# Designing a minibinder against a Deinococcus DUF2171 protein

The target is a DUF2171 domain-containing protein from Deinococcus sp.

Target sequence: MTNNDMGQSGMEAVDKALDQELRDAITEHLQVKDSNGEHVGTVDHMDGDRVKLTRSDSVDGQHHYLNLSDVKSADAVAVYLEKPRAELDFQTE

Starting binder: MRLVFMYEVPEMDKDGNMFFRLAYRDINSGKEVEVDGFYDLKNTLTVKAYLADKGRRIELYKEIKNIKVKGYSLEKAFYEFKKIALRIVALLN

Folding the sequences together gives this model.
Amino acid sequence: MTNNDMGQSGMEAVDKALDQELRDAITEHLQVKDSNGEHVGTVDHMDGDRVKLTRSDSVDGQHHYLNLSDVKSADAVAVYLEKPRAELDFQTE
Amino acid sequence: MRLVFMYEVPEMDKDGNMFFRLAYRDINSGKEVEVDGFYDLKNTLTVKAYLADKGRRIELYKEIKNIKVKGYSLEKAFYEFKKIALRIVALLN
């Protein structure tokens, strides 16, 4: 629990720790599910602030990327996204 | 279980290690079965089947096969994996 004296620096440390916990949970081979629970890809690895997906299931044979900001959570089964497939920005770089 | 195909993963890393998956959904429960294969170039293929439920992966089956896939293309090695994986899926279905 935080108290009323927790400064901006303390809040930034908590945010950084939570962000790192999410990044650590996004591991190779996890499936990626949209907000409807539909499979949209498989994790290759974290690439900076983006999740790089494997080329499997790719219609163009290229890796696709999703912004980490679209990730709601991750567990031993999957990475869970905030939005349905149609609203996600799959990048091809 | 009444398993319906979801997706497959044929993957090879930069070192030549291979990862394979056939994934199915049980239409009765909504739980998922993932059959994973890993080949690390030591002349064995490790095959594991998992039940994915409520954020957890529970190992249902493990088999180590002495199949020499070293020197195979990704496609040929995946074909050998799929023969094993489909047998396991049939036993669970």

Nothing here is tested at the bench: all structures and effects on binding are a model's predictions.

## Round 1

Binder V9 rests against target T42, E11 against T54 near the like-charged D44, and R25 grazes G37. Binder E32 hydrogen-bonds to target Q31 and forms a salt bridge with K33. What do V9T, E11L, R25K and E32R do?

Result: The variant comes out far behind in the prediction, with no reliable placement on the target. E32R may replace attraction to K33 with repulsion, though any of the substitutions could contribute.

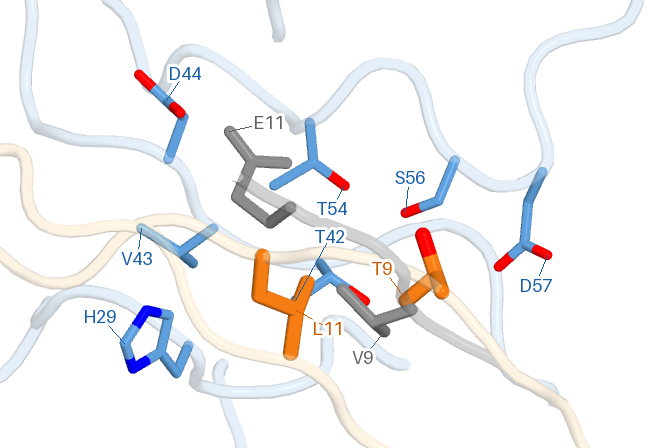
E11L and V9T overlaid on the earlier pose near target T42, D44 and T54, with old side chains gray, new ones orange and target residues blue. Here and below, any dashes link polar atoms that lie close in one sampled model; the text goes by what most predictions agree on, which may be fewer bonds.

## Round 2

Binder P10 brushes target S56, and D53 brushes V77. How do P10A and D53I fare?

Result: The pair comes out ahead in the prediction and becomes the template, the design that further substitutions build on. A10 forms a backbone hydrogen bond to target S56, and binder E11 gains hydrogen bonds to the R55 and S56 backbone. I53 still only brushes V77, while binder R57 loses target A76. Removing proline frees a backbone NH and may let this strand settle, but neither substitution is tested alone.

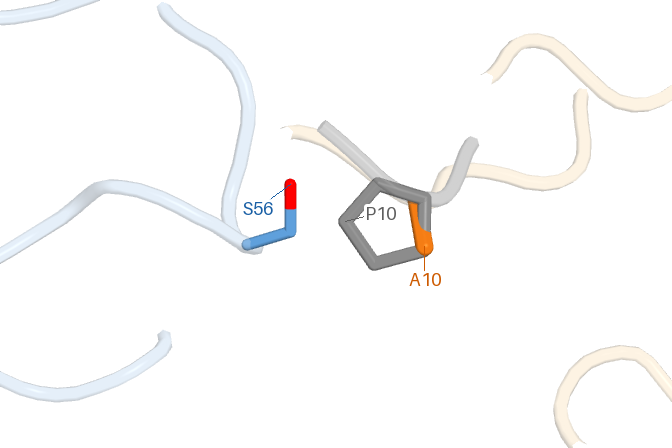
P10A beside target S56.

## Round 3

Binder R21 hydrogen-bonds to the backbone of target H29, while R56 skims A76 and V77. What follows from R21K and R56Q?

Result: This variant lands far behind in the prediction, although both positions keep their contacts. Binder R25 nears the like-charged target K33 and E11 stops leaning on R55, but these shifts hardly explain so large a drop.

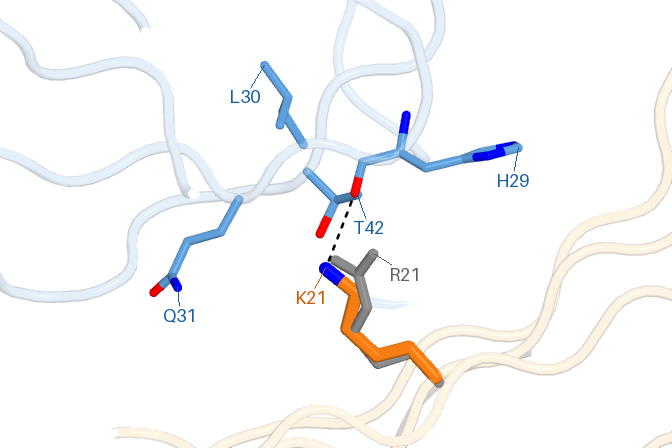
R21K with target H29, L30, Q31 and T42.

## Round 4

Binder Y7 lies against target Q31 and H39, A10 bonds to S56, and F19 and R21 engage H29. What about Y7F, A10V, F19H and R21I?

Result: The prediction puts them far behind. The pose shifts: F7 and H19 keep their partners, but V10 loses the S56 bond and I21 trades H29 for Q31. Isoleucine's side chain cannot hydrogen-bond, which may contribute; new polar contacts elsewhere do not compensate.

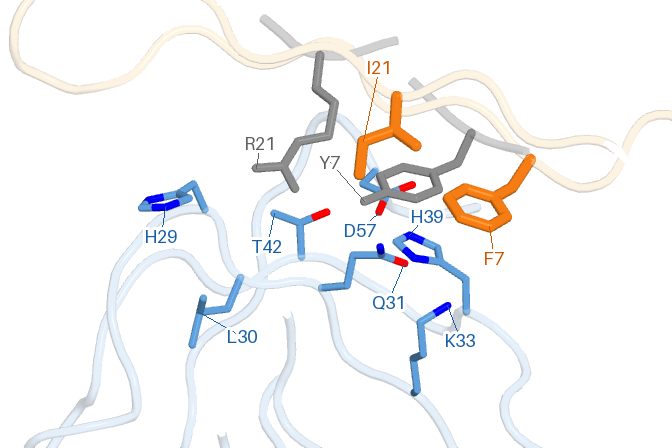
Y7F and R21I with target H29, Q31 and H39.

## Round 5

Binder Y7 meets target Q31 and H39, E11 bonds to R55 and S56, F19 meets H29, and E34 grazes Q31 and V77. Where do Y7F, E11R, F19Y and E34T leave the design?

Result: Far behind in the prediction, with no dependable pose. Arginine might seem suited to target D44, but it cannot accept hydrogen bonds as glutamate does, one possible cause among several.

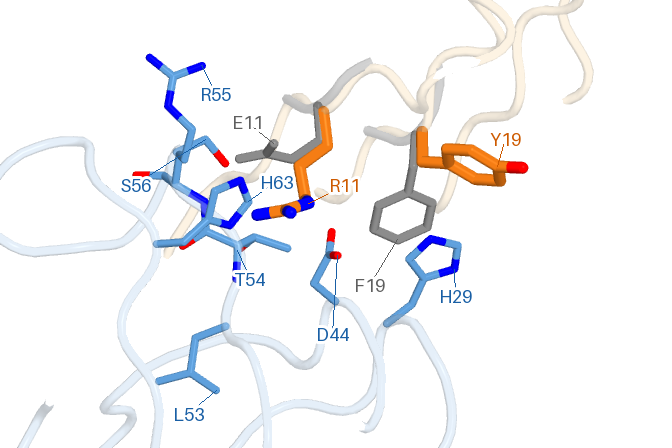
E11R and F19Y overlaid on the earlier pose near target H29, D44, R55 and S56.

## Round 6

Binder Y7, E32 and E34 all reach target Q31, E32 also pairs with K33, and A52 sits against V77. What happens with Y7Q, E32L, E34I and A52R?

Result: They come out far behind in the prediction, and the model cannot place the binder with confidence. Losing both an aromatic ring and a salt bridge probably hurts, and arginine may crowd V77.

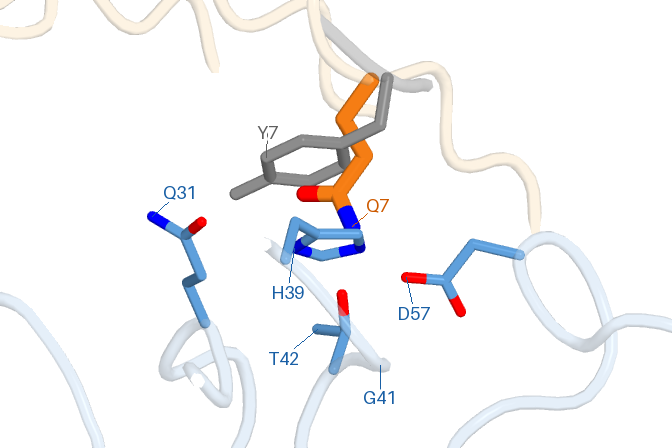
Y7Q overlaid on the earlier pose near target Q31 and H39.

## Round 7

Binder K42, in a loop, has no lasting target contact; A52 touches target V77. How do K42N and A52G compare?

Result: The pair falls far behind in the prediction. Neither new residue holds a contact, and binder G55 loses a backbone hydrogen bond to target A76. Glycine removes the methyl group facing V77 and may loosen the strand.

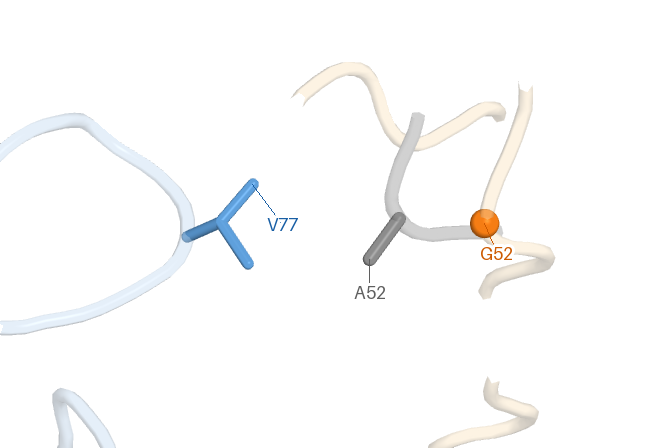
A52G beside target V77.

## Round 8

Binder Y7 covers target Q31 and H39, E8 skims S56 and D57, F19 meets H29, and E32 pairs with K33. What comes of Y7Q, E8Q, F19L and E32R?

Result: Predicted to finish far behind, the variant has no trustworthy pose. Two aromatic rings and a charge pair disappear together, so the blame cannot be divided.

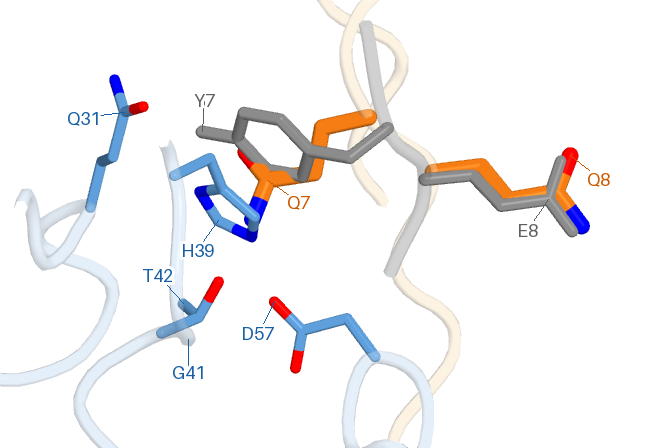
Y7Q and E8Q overlaid on the earlier pose near target Q31, H39 and D57.

## Round 9

Binder E8 lightly touches target S56 and D57, while K42, K68 and N93 make no persistent contact. What do E8K, K42N, K68D and N93Q bring?

Result: This set comes out ahead in the prediction and becomes the template. K8 remains a light contact, and the others stay clear. Binder R57 regains target A76, while E11 lies less snugly against R55 and S56. Lysine may suit the acidic D57 better than glutamate, although no salt bridge appears and the effect is not isolated. K42N's presence here points to A52G as round 7's problem.

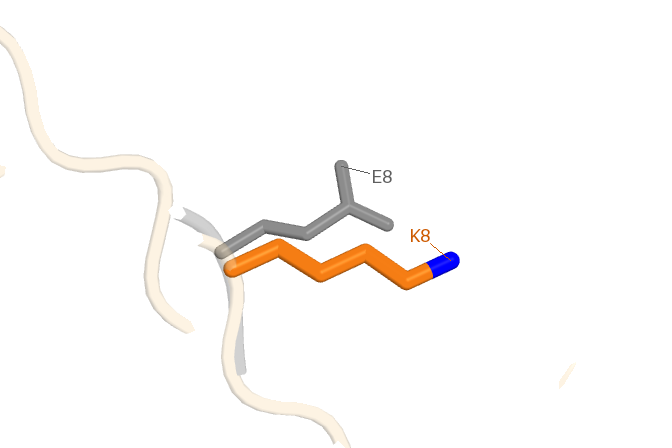
E8K, with no target residue close enough to draw.

## Round 10

Binder R56 grazes target A76 and V77, and Y72 has no stable target contact. What is the effect of R56K and Y72R?

Result: In the prediction they trail far behind, without a credible pose. The template's contacts do not explain this; Y72 might support the binder's own fold.

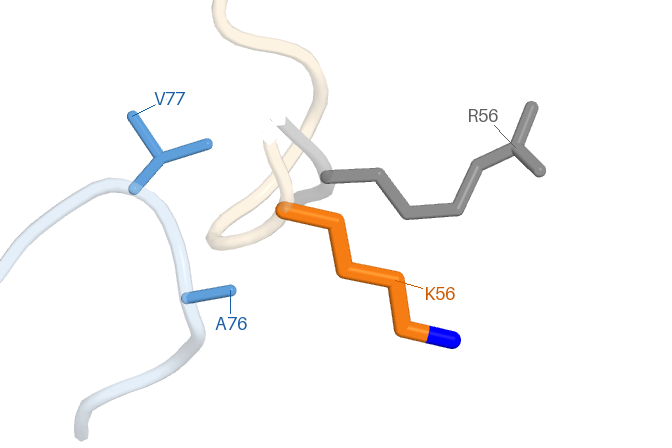
R56K overlaid on the earlier pose near target A76 and V77.

## Round 11

Binder V9 meets target T42, E32 engages Q31 and K33, G55 skirts D75, A76 and V77, and R57 lies along the last two. How do V9A, E32D, G55S and R57F perform?

Result: They end far behind in the prediction, with placement uncertain. Alanine and aspartate shorten side chains that reach the target, so lost reach is one plausible cause.

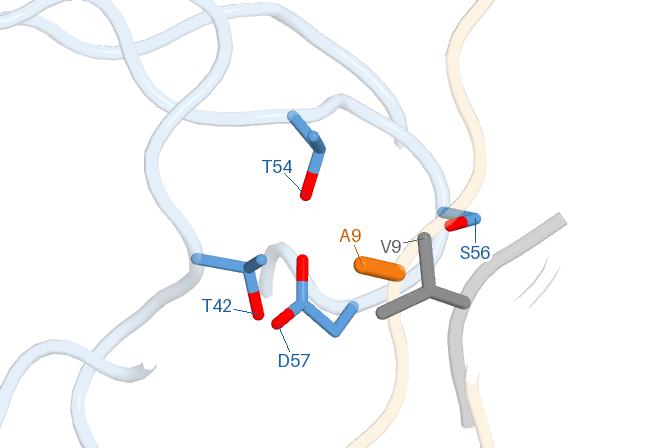
V9A overlaid on the earlier pose near target T42 and T54.

## Round 12

Binder V9 rests on target T42, and G55 passes close to D75, A76 and V77. What happens when V9H and G55Y introduce rings?

Result: The variant comes out far behind in the prediction and finds no convincing pose. Either ring may fit poorly, and the binder's loop may depend on glycine's backbone freedom.

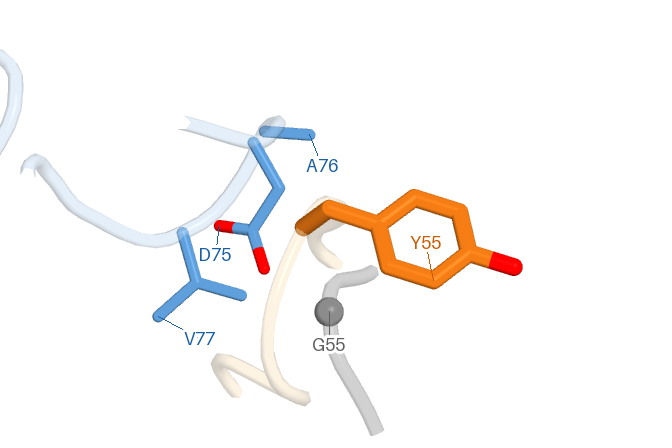
G55Y overlaid on the earlier pose near target D75, A76 and V77.

## Round 13

Binder R56 brushes target A76 and V77, whereas D68 makes no regular contact. What about R56K with D68I?

Result: The prediction places this pair behind. K56 keeps the light contacts and I68 adds none; binder R57 loses target A76 while E11 settles against S56. The cause is unclear, but the surviving pose suggests that Y72R contributed to round 10's larger drop.

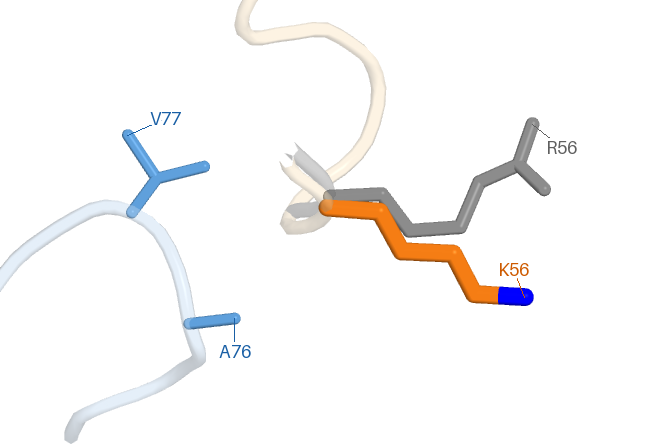
R56K beside target A76 and V77.

## Round 14

Binder Y7 lies against target Q31 and H39, and A10 bonds through its backbone to S56. What do Y7N and A10S change?

Result: The design drops far behind in the prediction, lacking a reliable pose. Serine can still offer the backbone bond, so losing the aromatic ring seems the likelier cause.

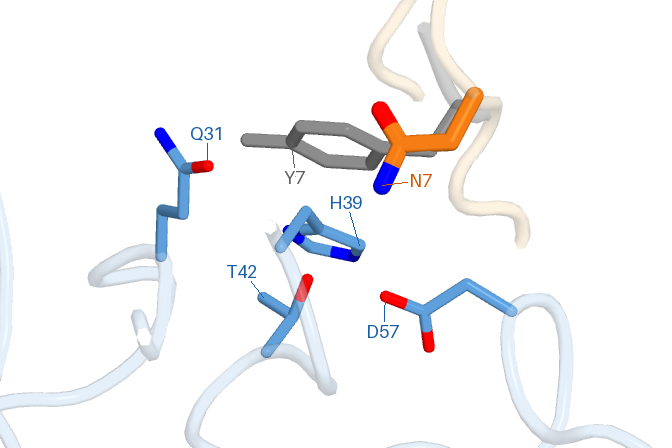
Y7N overlaid on the earlier pose near target Q31 and H39.

## Round 15

Binder V9 touches target T42, E11 bonds to R55 and S56, E32 pairs with K33, and E34 skims Q31 and V77. How do V9A, E11P, E32P and E34K fare?

Result: They come out far behind in the prediction, with no settled placement. The prolines remove hydrogen-bonding glutamates and probably distort their strands.

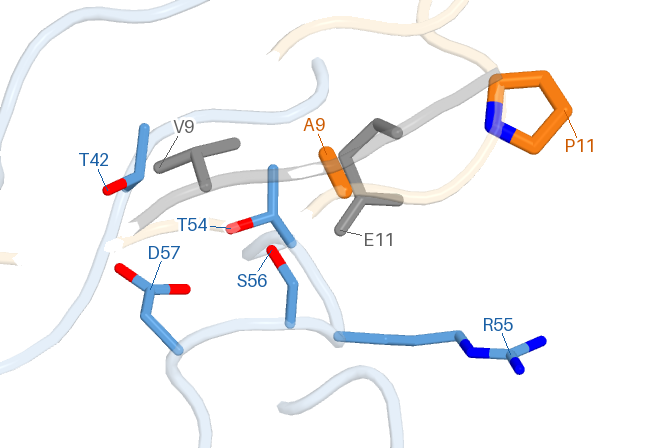
E11P and V9A overlaid on the earlier pose near target T42, R55 and S56.

## Round 16

Binder K8 grazes target S56 and D57, E11 bonds to R55 and S56, R21 bonds to H29, and E34 grazes Q31 and V77. What follows K8T, E11L, R21S and E34L?

Result: Far behind in the prediction, this variant cannot be positioned confidently. Leucine cannot reproduce E11's side-chain bonds, and serine may be too short for H29.

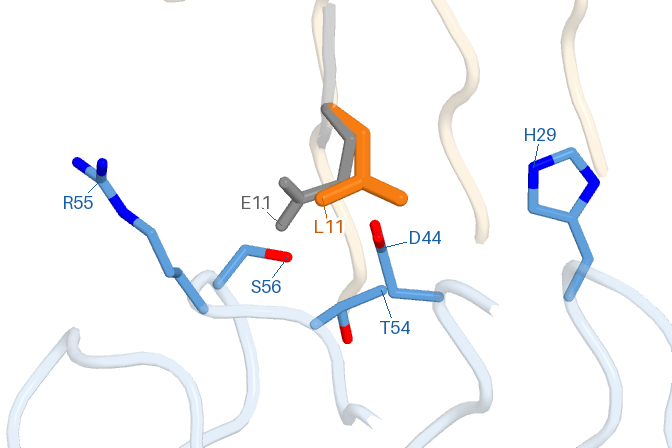
E11L overlaid on the earlier pose near target D44, T54, R55 and S56.

## Round 17

Binder I53 brushes target V77, and R57 rests along A76 and V77. Where do I53V and R57N lead?

Result: The pair comes out behind in the prediction. V53 loses contact, N57 only grazes V77, and binder A52 leaves it. Binder R56 gains a salt bridge to target D75 and I58 meets V77, but these apparently do not repay the lost packing.

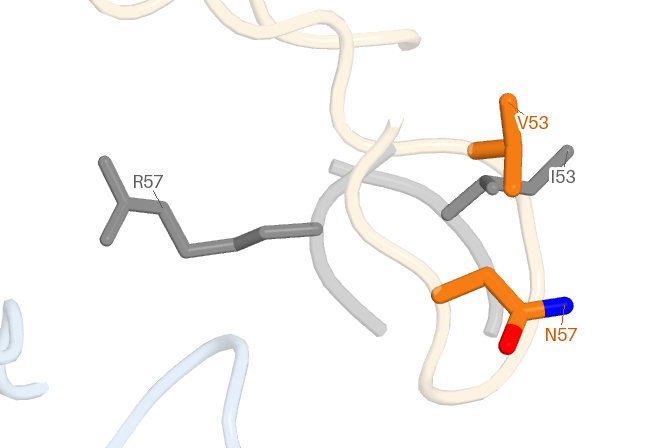
R57N and I53V, with the old binder overlaid on the new pose and no target residue close enough to draw.

## Round 18

Binder Y7 contacts target Q31 and H39, and F19 contacts H29. What is the outcome of Y7L and F19Y?

Result: The prediction leaves them far behind, with no dependable pose. Leucine lacks a flat ring to lay against H39, and tyrosine's hydroxyl may fit poorly near H29.

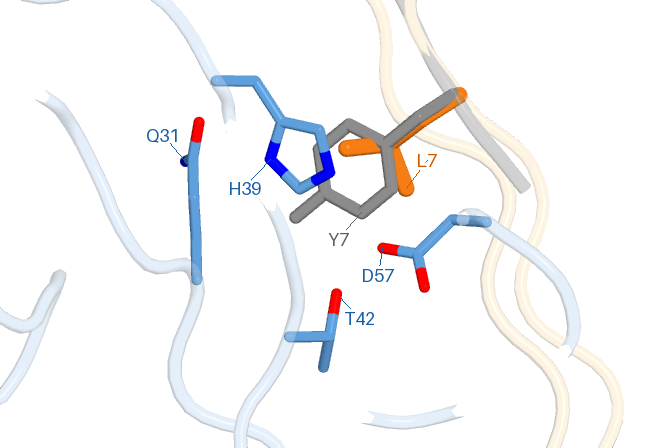
Y7L overlaid on the earlier pose near target Q31 and H39.

## What the predictions favor

The best design is the round 9 template, carrying E8K, P10A, K42N, D53I, K68D and N93Q. It comes out far ahead of the start in the prediction, with a confidently modelled interface.

Final binder: MRLVFMYKVAEMDKDGNMFFRLAYRDINSGKEVEVDGFYDLNNTLTVKAYLAIKGRRIELYKEIKNIDVKGYSLEKAFYEFKKIALRIVALLQ

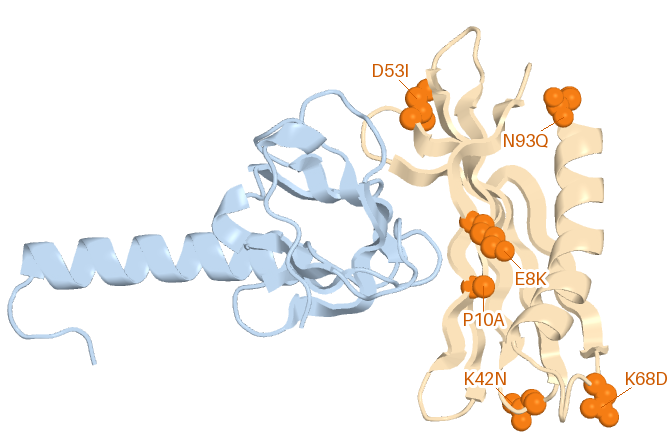
The final complex, with the target pale blue, the binder pale orange and side chains that differ from the start as orange spheres.

Because substitutions always come in groups, each preference is an inference. On the binder's first strand, the predictions favor aromatic Y7 against target Q31 and H39, and compact, hydrophobic V9 against T42. They also favor A10 and E11 hydrogen-bonding to the target's R55–S56 loop, despite E11's proximity to D44.

Target H29 is served by the ring of binder F19 and the long hydrogen-bond donor R21, while Q31 and K33 suit the acidic E32. Around target A76 and V77, the favored binder has small A52, flexible G55 and long R57.

The predictions argue against removing the aromatic rings, replacing the glutamates at binder positions 11 and 32, putting proline in the contacting strands, or changing the size of residues 9, 52 and 55.